A phenylalanine sits among the polar side chains of this site, offering a binder an aromatic surface to pack against. It belongs to the target, a four helix bundle protein from Verrucomicrobiota, of which the sequence here may be a single domain.

Target sequence: MPLVADFRFENLEVWKMATEIGHRVADLADRIASEGKTSYADRLRSESLSISSILAAGSAYPTKLEFSEFVGRARAATLELANLIIFFAERELLSEAEEAELVNMLKRESKMLDNFRQSLERAERSEAAVA

Starting minibinder, 86 residues: MSAAEKVKREAAEIKRKFLAGEIDADEALLLANILQLYGVKGIDEPPEVKEKIRRFLDEFLEEIQRLAEERRERERERERERERER

Backbone model:
């Protein structure tokens, strides 16, 4: 029996990075929950999934321009997660080393998402001009 | 030039730019992803030809990933060498 083929979004480099960030933040959320701060943990879990979820949904749309709008929303979710990580570090819920690692991953993801959005928009304009 | 030849030329240009240092590894990977997603769209060819092009683009993405990792490993080795001399 042949295996089911991967979804197209599974090949996206930005989706792979978002998933890696999501697992790291989920691990942090599990630790925070074990320390009794369940509502903070639930917020982190929800935000950890937002980036990849928005990218997956956007990949269903047929045009590059439509997808680029979802990529912009994924970048906004990345920045919101960075905001939460910084806040929780100030509350001493994670170490300076953990904060630095996560913030660096989020900065790279934000840059990749913005570049991806721009590349999709440029490719859309080039296709329209030829057509 | 056929649409299939245009797709292969686009892939070759991405690789050329990356190897020449005109784009970094992250941009090369993003461009490869866009080509993989949209490269067969609107090609007037039989499904089996389109599937061959899709496999080519999958392999191209893997090649760019490999080249990017090789560059990262060289940079990590250079950084370790500099640290030993401090």
């Amino acid at each position: 029996m042949p295996l089911v083929a991967d979804f197209r979004f599974e090949n996206l480099e930005v989706w792979k990075m978002a998933t890696e960030i999501g697992h790291r933040v989920a691990d942090l959320a599990d630790r925070i929950a074990s320390e009794g701060k369940t509502s903070y943990a639930d917020r982190l879990r929800s935000e950890s999934l937002s980036i990849s979820s928005i990218l997956a949904a956007g990949s269903a749309y047929p045009t590059k321009l439509e997808f680029s709008e979802f990529v912009g929303r994924a970048r906004a979710a990345t920045l919101e997660l960075a905001n939460l990580i910084i806040f929780f570090a100030e509350r001493e819920l994670l170490s300076e080393a953990e904060e630095a690692e996560l913030v660096n991953m989020l900065k790279r993801e934000s840059k990749m998402l913005d570049n991806f959005r721009q590349s999709l928009e440029r490719a859309e304009r080039s296709e329209a001009a030829v057509a | 030039m056929s649409a299939a030849e245009k797709v292969k030329r686009e892939a070759a240009e991405i690789k050329r730019k990356f190897l020449a240092g005109e784009i970094d590894a992250d941009e090369a990977l993003l461009l490869a992803n866009i080509l993989q997603l949209y490269g067969v769209k609107g090609i007037d060819e039989p499904p089996e030809v389109k599937e061959k092009i899709r496999r080519f683009l999958d392999e191209f993405l893997e090649e760019i990933q490999r080249l990017a990792e090789e560059r990262r490993e060289r940079e990590r080795e250079r950084e370790r060498e500099r640290e030993r001399e401090r």

All structures and binding effects below are computed predictions, not experimental observations.

The binder starts with helix 2 against the target. Its Leu30 and Ile34 meet that phenylalanine, Phe116, its Leu37 rests on target Arg8, Leu12 and Phe67, and its Asn33 hydrogen-bonds to the target backbone at Asn11 and Glu13. All mutations are in the binder, each made on the current lead.

## Variant 1

L37M+Q65R scores far above the starting design. Met37 keeps the leucine's partners and also reaches target Ser59. On helix 3, Gln65 only grazes the target, whereas Arg65 forms a salt bridge with target Glu13 and hydrogen-bonds to the Asn11 backbone, despite the positive Lys16 nearby. Longer reach may help at both positions, though their effects cannot be separated. This becomes the current lead.

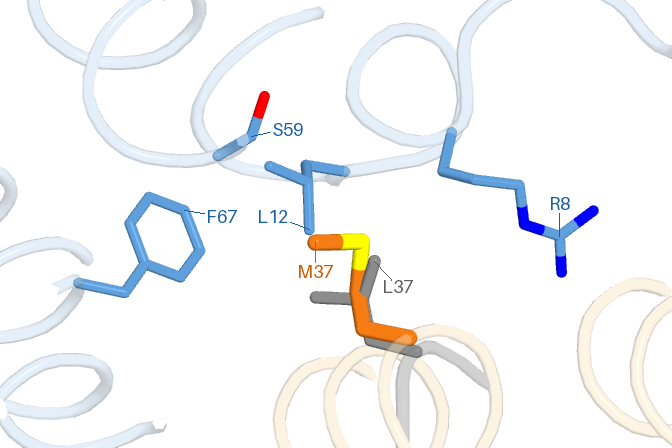
L37M beside target Arg8, Leu12, Ser59 and Phe67, with the old side chain gray, the new one orange and target residues blue. The close-ups each come from a single predicted structure, whose polar contacts are dashed; only those that persist from model to model count as bonds in the text.

## Variant 2

Q36R+D58T is predicted to bind far worse than the current lead. Both original residues engage target Arg8, Gln36 through packing and a backbone hydrogen bond, Asp58 through a salt bridge. The variant has no reliable placement. Adding a positive charge near Arg8 while removing a negative one is a plausible cause.

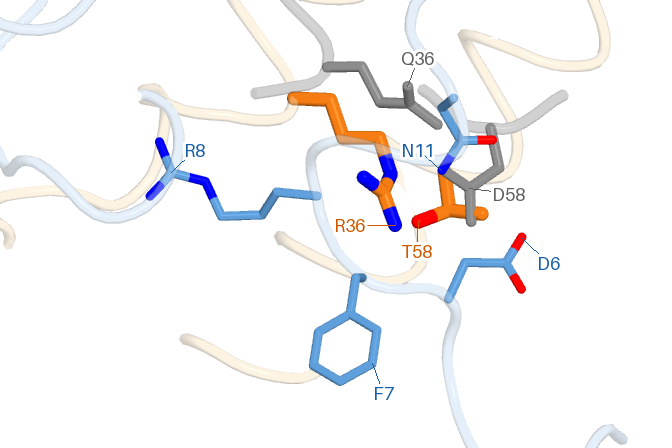
Q36R+D58T near target Arg8 and Asn11.

## Variant 3

D58E scores about level with the current lead, which stays. The longer acid loses the salt bridge to target Arg8, and binder Gln36 loses its backbone hydrogen bond to that residue. Both interactions appear dispensable here.

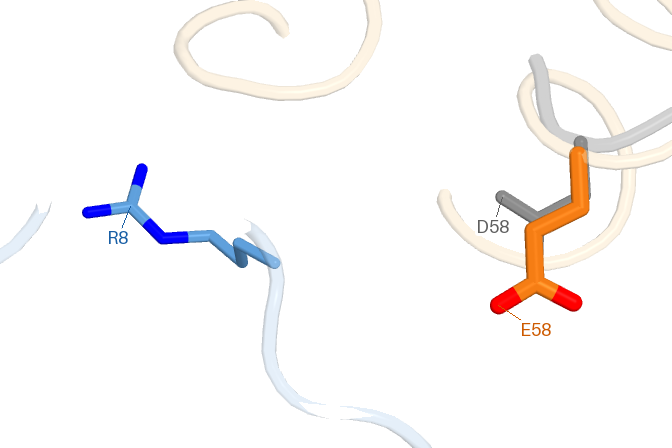
D58E beside target Arg8.

## Variant 4

D58E+L61Q is a far poorer predicted binder. Glu58 only brushes target Asn11, while Gln61 replaces the leucine's packing on Asn11 with a hydrogen bond to its backbone. Since D58E alone changes little, suspicion falls on L61Q: a new polar bond may not repay the loss of nonpolar cover.

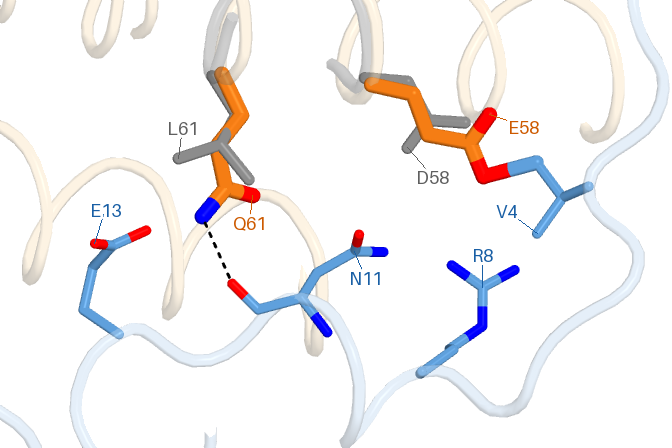
D58E+L61Q with target Arg8, Asn11 and Glu13.

## Variant 5

Q36Y+Y38I+K41D scores far below the current lead. In the lead, Gln36 lies against target Arg8 and Asn11, Tyr38 against Thr63 and Lys64, and the binder's loop residue Lys41 bonds to the target's Pro62 backbone. No dependable complex emerges. Aspartate cannot donate lysine's hydrogen bond, but any of the mutations could be responsible.

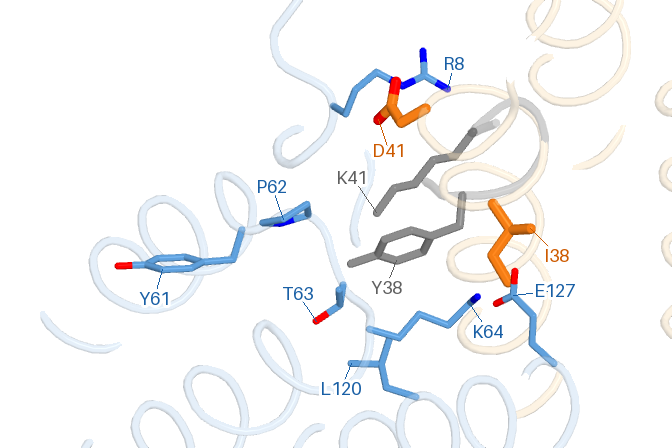
Y38I+K41D, overlaid on the earlier lead's pose, near target Pro62, Thr63 and Lys64.

## Variant 6

With D26F+M37R+R65K, the design is predicted to bind far worse, and its position is uncertain. Binder Asp26 has only a faint contact with target Met112 to lose. Arg37, however, would bring charge against the target's nonpolar Leu12 and Phe67 and positive Arg8, and Lys65 may not reproduce arginine's bonds to Asn11 and Glu13.

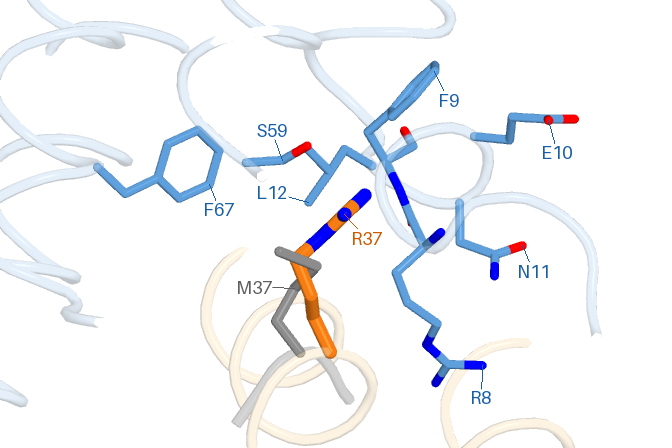
M37R, superimposed on the earlier lead's pose, among target Arg8, Leu12, Ser59 and Phe67.

## Variant 7

L30M+R65Q scores far below the current lead. Met30 meets target Asn115 and Phe116 just as leucine does, but Gln65 gives up the Glu13 salt bridge and Asn11 hydrogen bond. Binder Asn33 also loses its bond to target Glu13, and Gln36 its packing on Asn11. This thinner polar network may explain the drop, although Met30 could contribute.

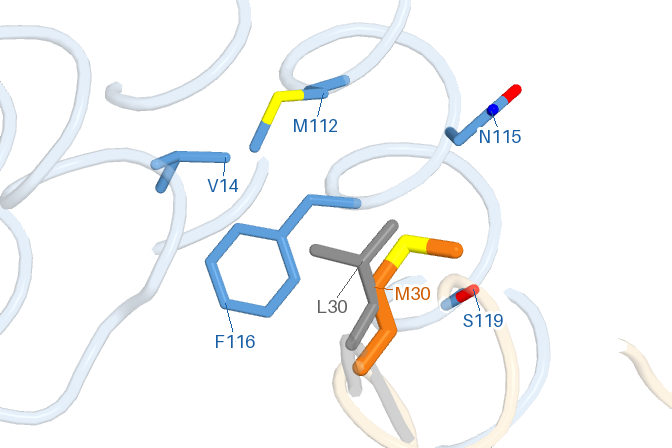
L30M against target Met112, Asn115 and Phe116.

## Variant 8

D26T+Y38S+R65E makes a far poorer predicted binder, with no trustworthy bound structure. Position 26 has little contact at stake. Serine removes the ring that covers target Thr63 and Lys64, and Glu65 would face target Glu13 with a like charge. Either or both could account for the loss.

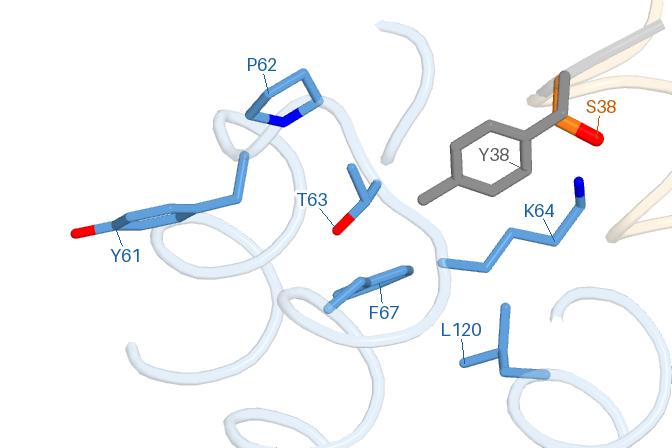
Y38S, laid onto the earlier lead's pose, near target Thr63, Lys64 and Phe67.

## Variant 9

R65N alone is predicted to bind far worse, and the binder cannot be placed with confidence. Short, neutral asparagine cannot form the salt bridge to target Glu13 and probably falls short of the Asn11 backbone. This isolates Arg65 as important to the current lead.

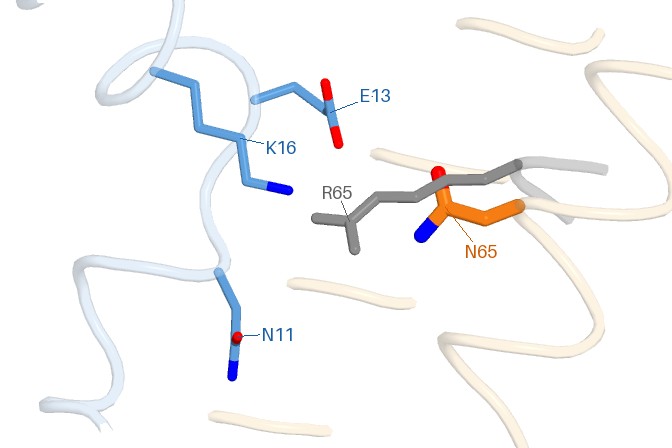
R65N with target Asn11, Glu13 and Lys16.

## Variant 10

L29S+K41A scores far below the current lead. The mutations remove the leucine resting on target Glu13 and the lysine bonded to target Pro62, and no convincing arrangement remains. Trimming contacts at both ends of the binding helix may loosen it, though the share of each is unknown.

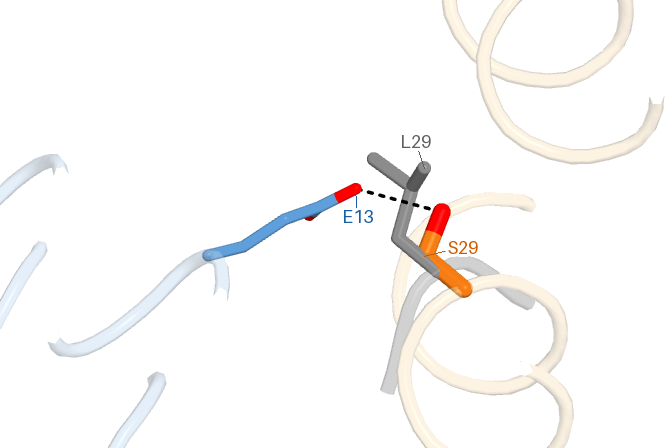
L29S beside target Glu13.

## Variant 11

K17R+L31Q+Y38F is a better predicted binder and becomes the current lead. Position 17, on helix 1, has no steady target contact either way, and Gln31 gives up a glancing touch on target Ser119. Phe38 keeps target Thr63 and Lys64 and adds Phe67, perhaps because a ring without a hydroxyl suits that nonpolar neighbour.

Elsewhere, binder Glu27 gains a hydrogen bond to target Ser119, Asn33 meets target Phe116, and Lys41 now bonds to the target's Tyr61 backbone. Y38F is the most direct interface change, but it is not tested alone.

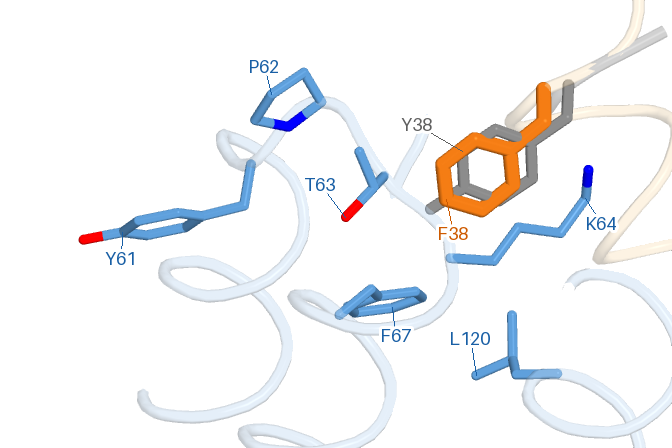
Y38F among target Thr63, Lys64, Phe67 and Leu120.

## Variant 12

F38P+K41M+R54Q scores far below the new lead and yields no reliable complex. Proline removes the ring contacts of Phe38 and may distort helix 2, while Met41 cannot donate a hydrogen bond to target Tyr61. Binder Arg54 packs against target Arg8 despite their like charges, and any relief from neutralizing it is hidden in the overall loss.

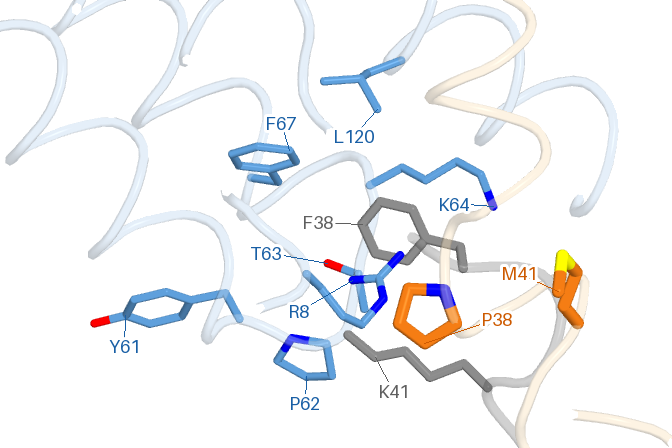
F38P+K41M near target Tyr61, Pro62, Lys64 and Phe67.

## Variant 13

L29Y is predicted to bind far worse. Tyrosine still lies on target Glu13 and adds a hydrogen bond to the Asn11 backbone, but binder Asn33 loses its own bond there. Binder Asp26 and Leu30 also come away from target Met112. The larger ring seems to gain its bond by disturbing its neighbours.

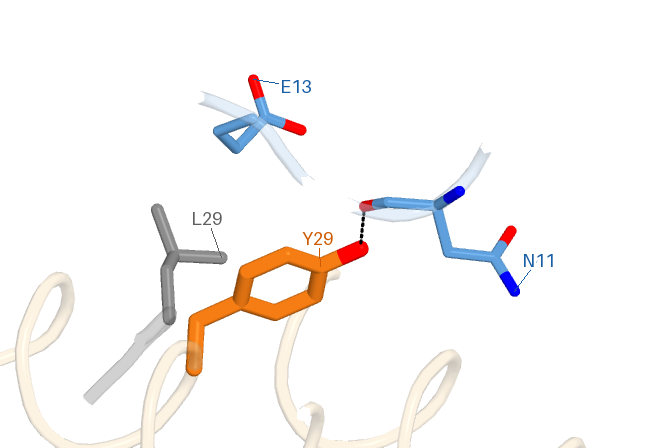
L29Y with target Asn11 and Glu13.

## Variant 14

D26I+F38I+K41E is a far poorer predicted binder, and its placement is unresolved. The lead's Asp26 rests on target Met112, its Phe38 on Thr63, Lys64 and Phe67, and its Lys41 bonds to Tyr61. Branched isoleucine may fit poorly where a flat ring lies, and glutamate is an unsuitable partner for a backbone carbonyl.

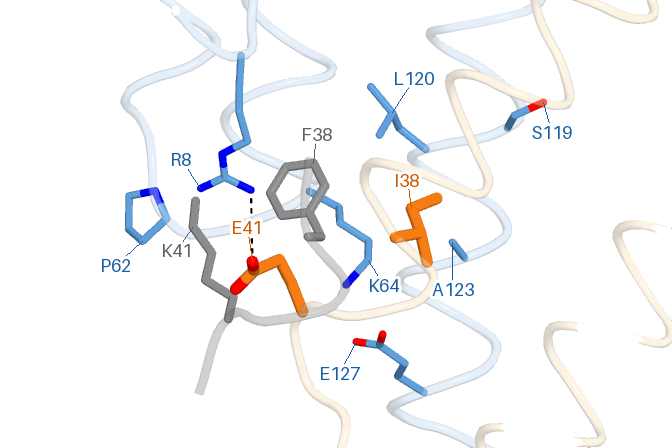
F38I+K41E near target Pro62, Lys64 and Leu120.

## Variant 15

I34V+F38L+R54E scores far below the current lead, without a dependable bound structure. Valine shortens the side chain lying among target Lys64, Phe116, Ser119 and Leu120, and leucine replaces the ring near target Phe67. Glu54 could in principle attract target Arg8, but reduced packing may outweigh any such gain.

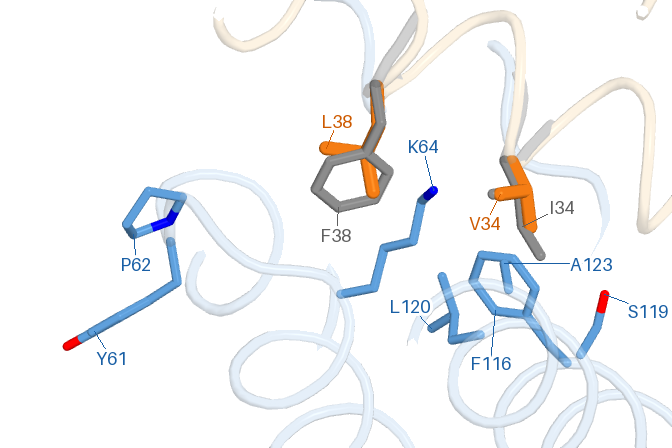
I34V+F38L against target Lys64, Phe116, Ser119 and Leu120.

## Variant 16

L30A is predicted to bind better and becomes the current lead. Leucine touches target Met112, Asn115 and Phe116, whereas alanine keeps only Phe116. Binder Asp26 trades packing on Met112 for a backbone hydrogen bond with Asn115, Lys41 switches from target Tyr61 back to Pro62, and Arg65 adds packing on target Glu13. The smaller side chain may let the helix settle more comfortably.

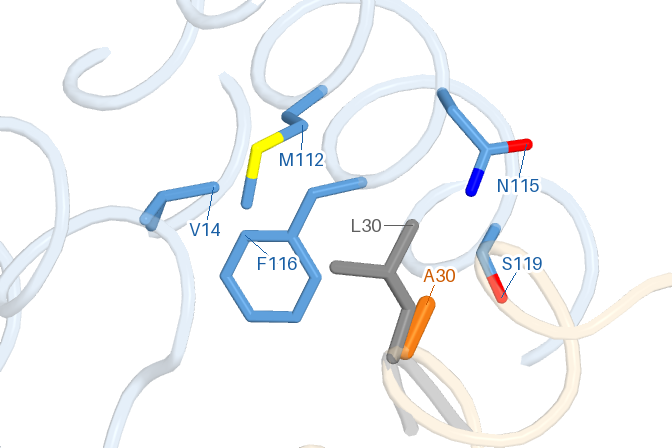
L30A beside target Met112, Asn115 and Phe116.

## Variant 17

A30V scores below the current lead. Valine still touches target Phe116, but binder Asn33 no longer does, and Asp26 loses its bond to target Asn115. This supports the inference that extra bulk at position 30 interferes with neighbouring contacts.

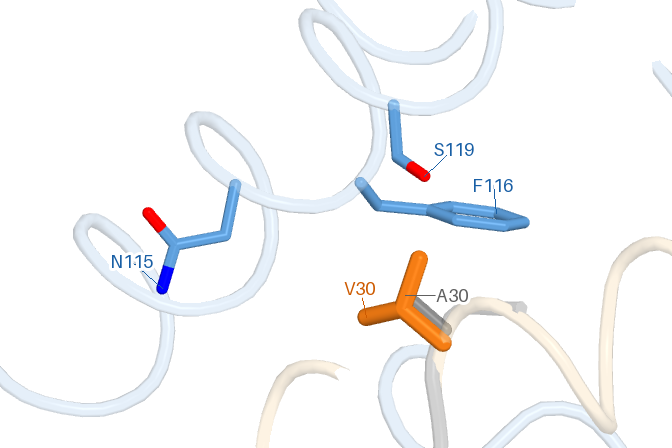
A30V with target Asn115, Phe116 and Ser119.

## Variant 18

L29K+I34M is a far poorer predicted binder. Lys29 rests on target Glu13 as leucine does, without gaining a salt bridge. Met34 keeps target Lys64, Leu120 and Ala123 but loses Phe116 and Ser119. Although binder Phe38 picks up Leu120, Asp26 loses its bond to target Asn115, and Glu27 its links to target Ser119 and Arg122. The helix may be seated differently, through either mutation or both.

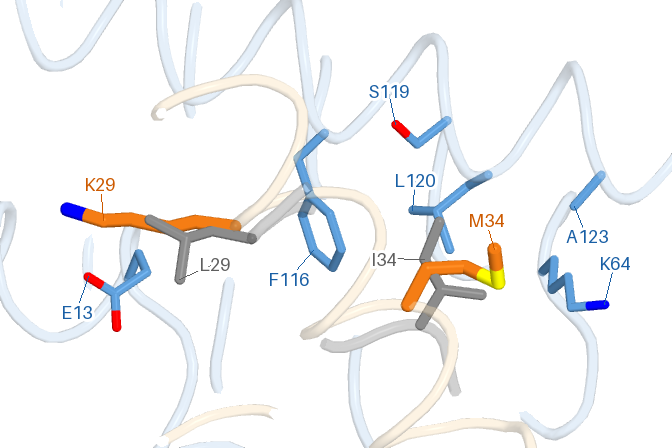
L29K+I34M near target Glu13, Lys64, Phe116 and Leu120.

## Variant 19

R65E is predicted to bind worse than the current lead. Glutamate gains a salt bridge with target Lys16, but loses the Asn11 hydrogen bond and lies against Glu13 with a like charge. The new bridge may explain why the penalty is milder than for R65N, although those variants start from different leads.

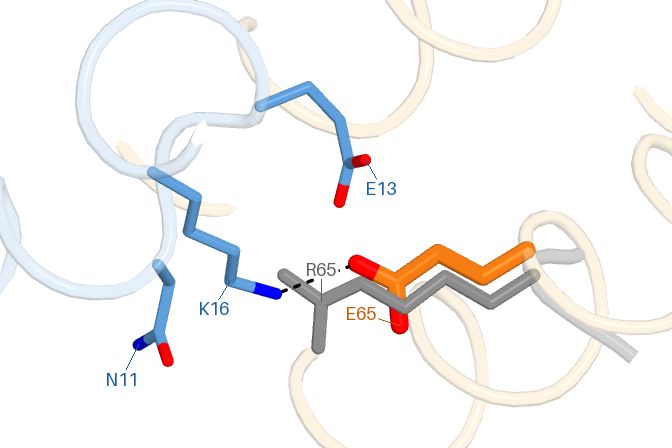
R65E among target Asn11, Glu13 and Lys16.

## The resulting design

The best design is variant 16, which carries K17R+L30A+L31Q+L37M+Y38F+Q65R. It is predicted to bind far better than the start, and its interface is modelled with confidence.

Final sequence: MSAAEKVKREAAEIKRRFLAGEIDADEALAQANILQMFGVKGIDEPPEVKEKIRRFLDEFLEEIRRLAEERRERERERERERERER

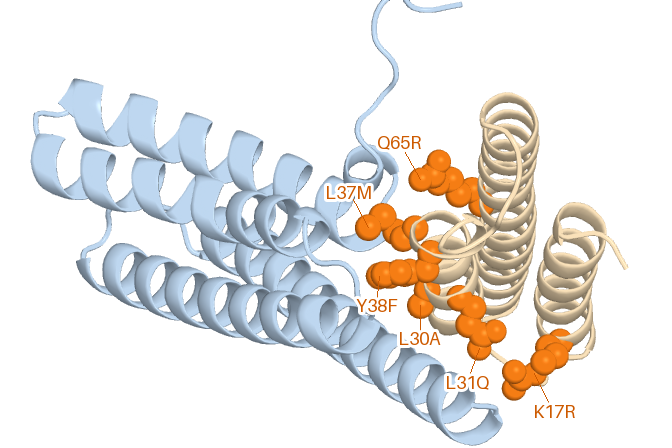
The whole final complex, with the target pale blue, the binder pale orange and side chains that differ from the start as orange spheres.

## What the target wants

The predictions favor a closely fitted nonpolar face on binder helix 2: a small alanine at 30 against target Phe116, and leucine at 29 over target Glu13. They also favor isoleucine at 34 by target Phe116 and Leu120, with methionine at 37 and phenylalanine at 38 reaching target Phe67, though these preferences rest on combined mutations.

Around that face, the favored binder bonds to the target backbone through Asn33 and Lys41, and its Asp26 and Glu27 pair with target Arg108 and Arg122. On helix 3, arginine is preferred at 65, where it engages both target Glu13 and the Asn11 backbone. Leucine appears useful at 61, while 58 accepts either acid.

The predictions argue against extra bulk at 29 or 30 and a shorter neutral or acidic residue at 65. With less certainty, they also disfavor charge at 37, loss of the ring at 38 and replacement of Gln36 or Lys41.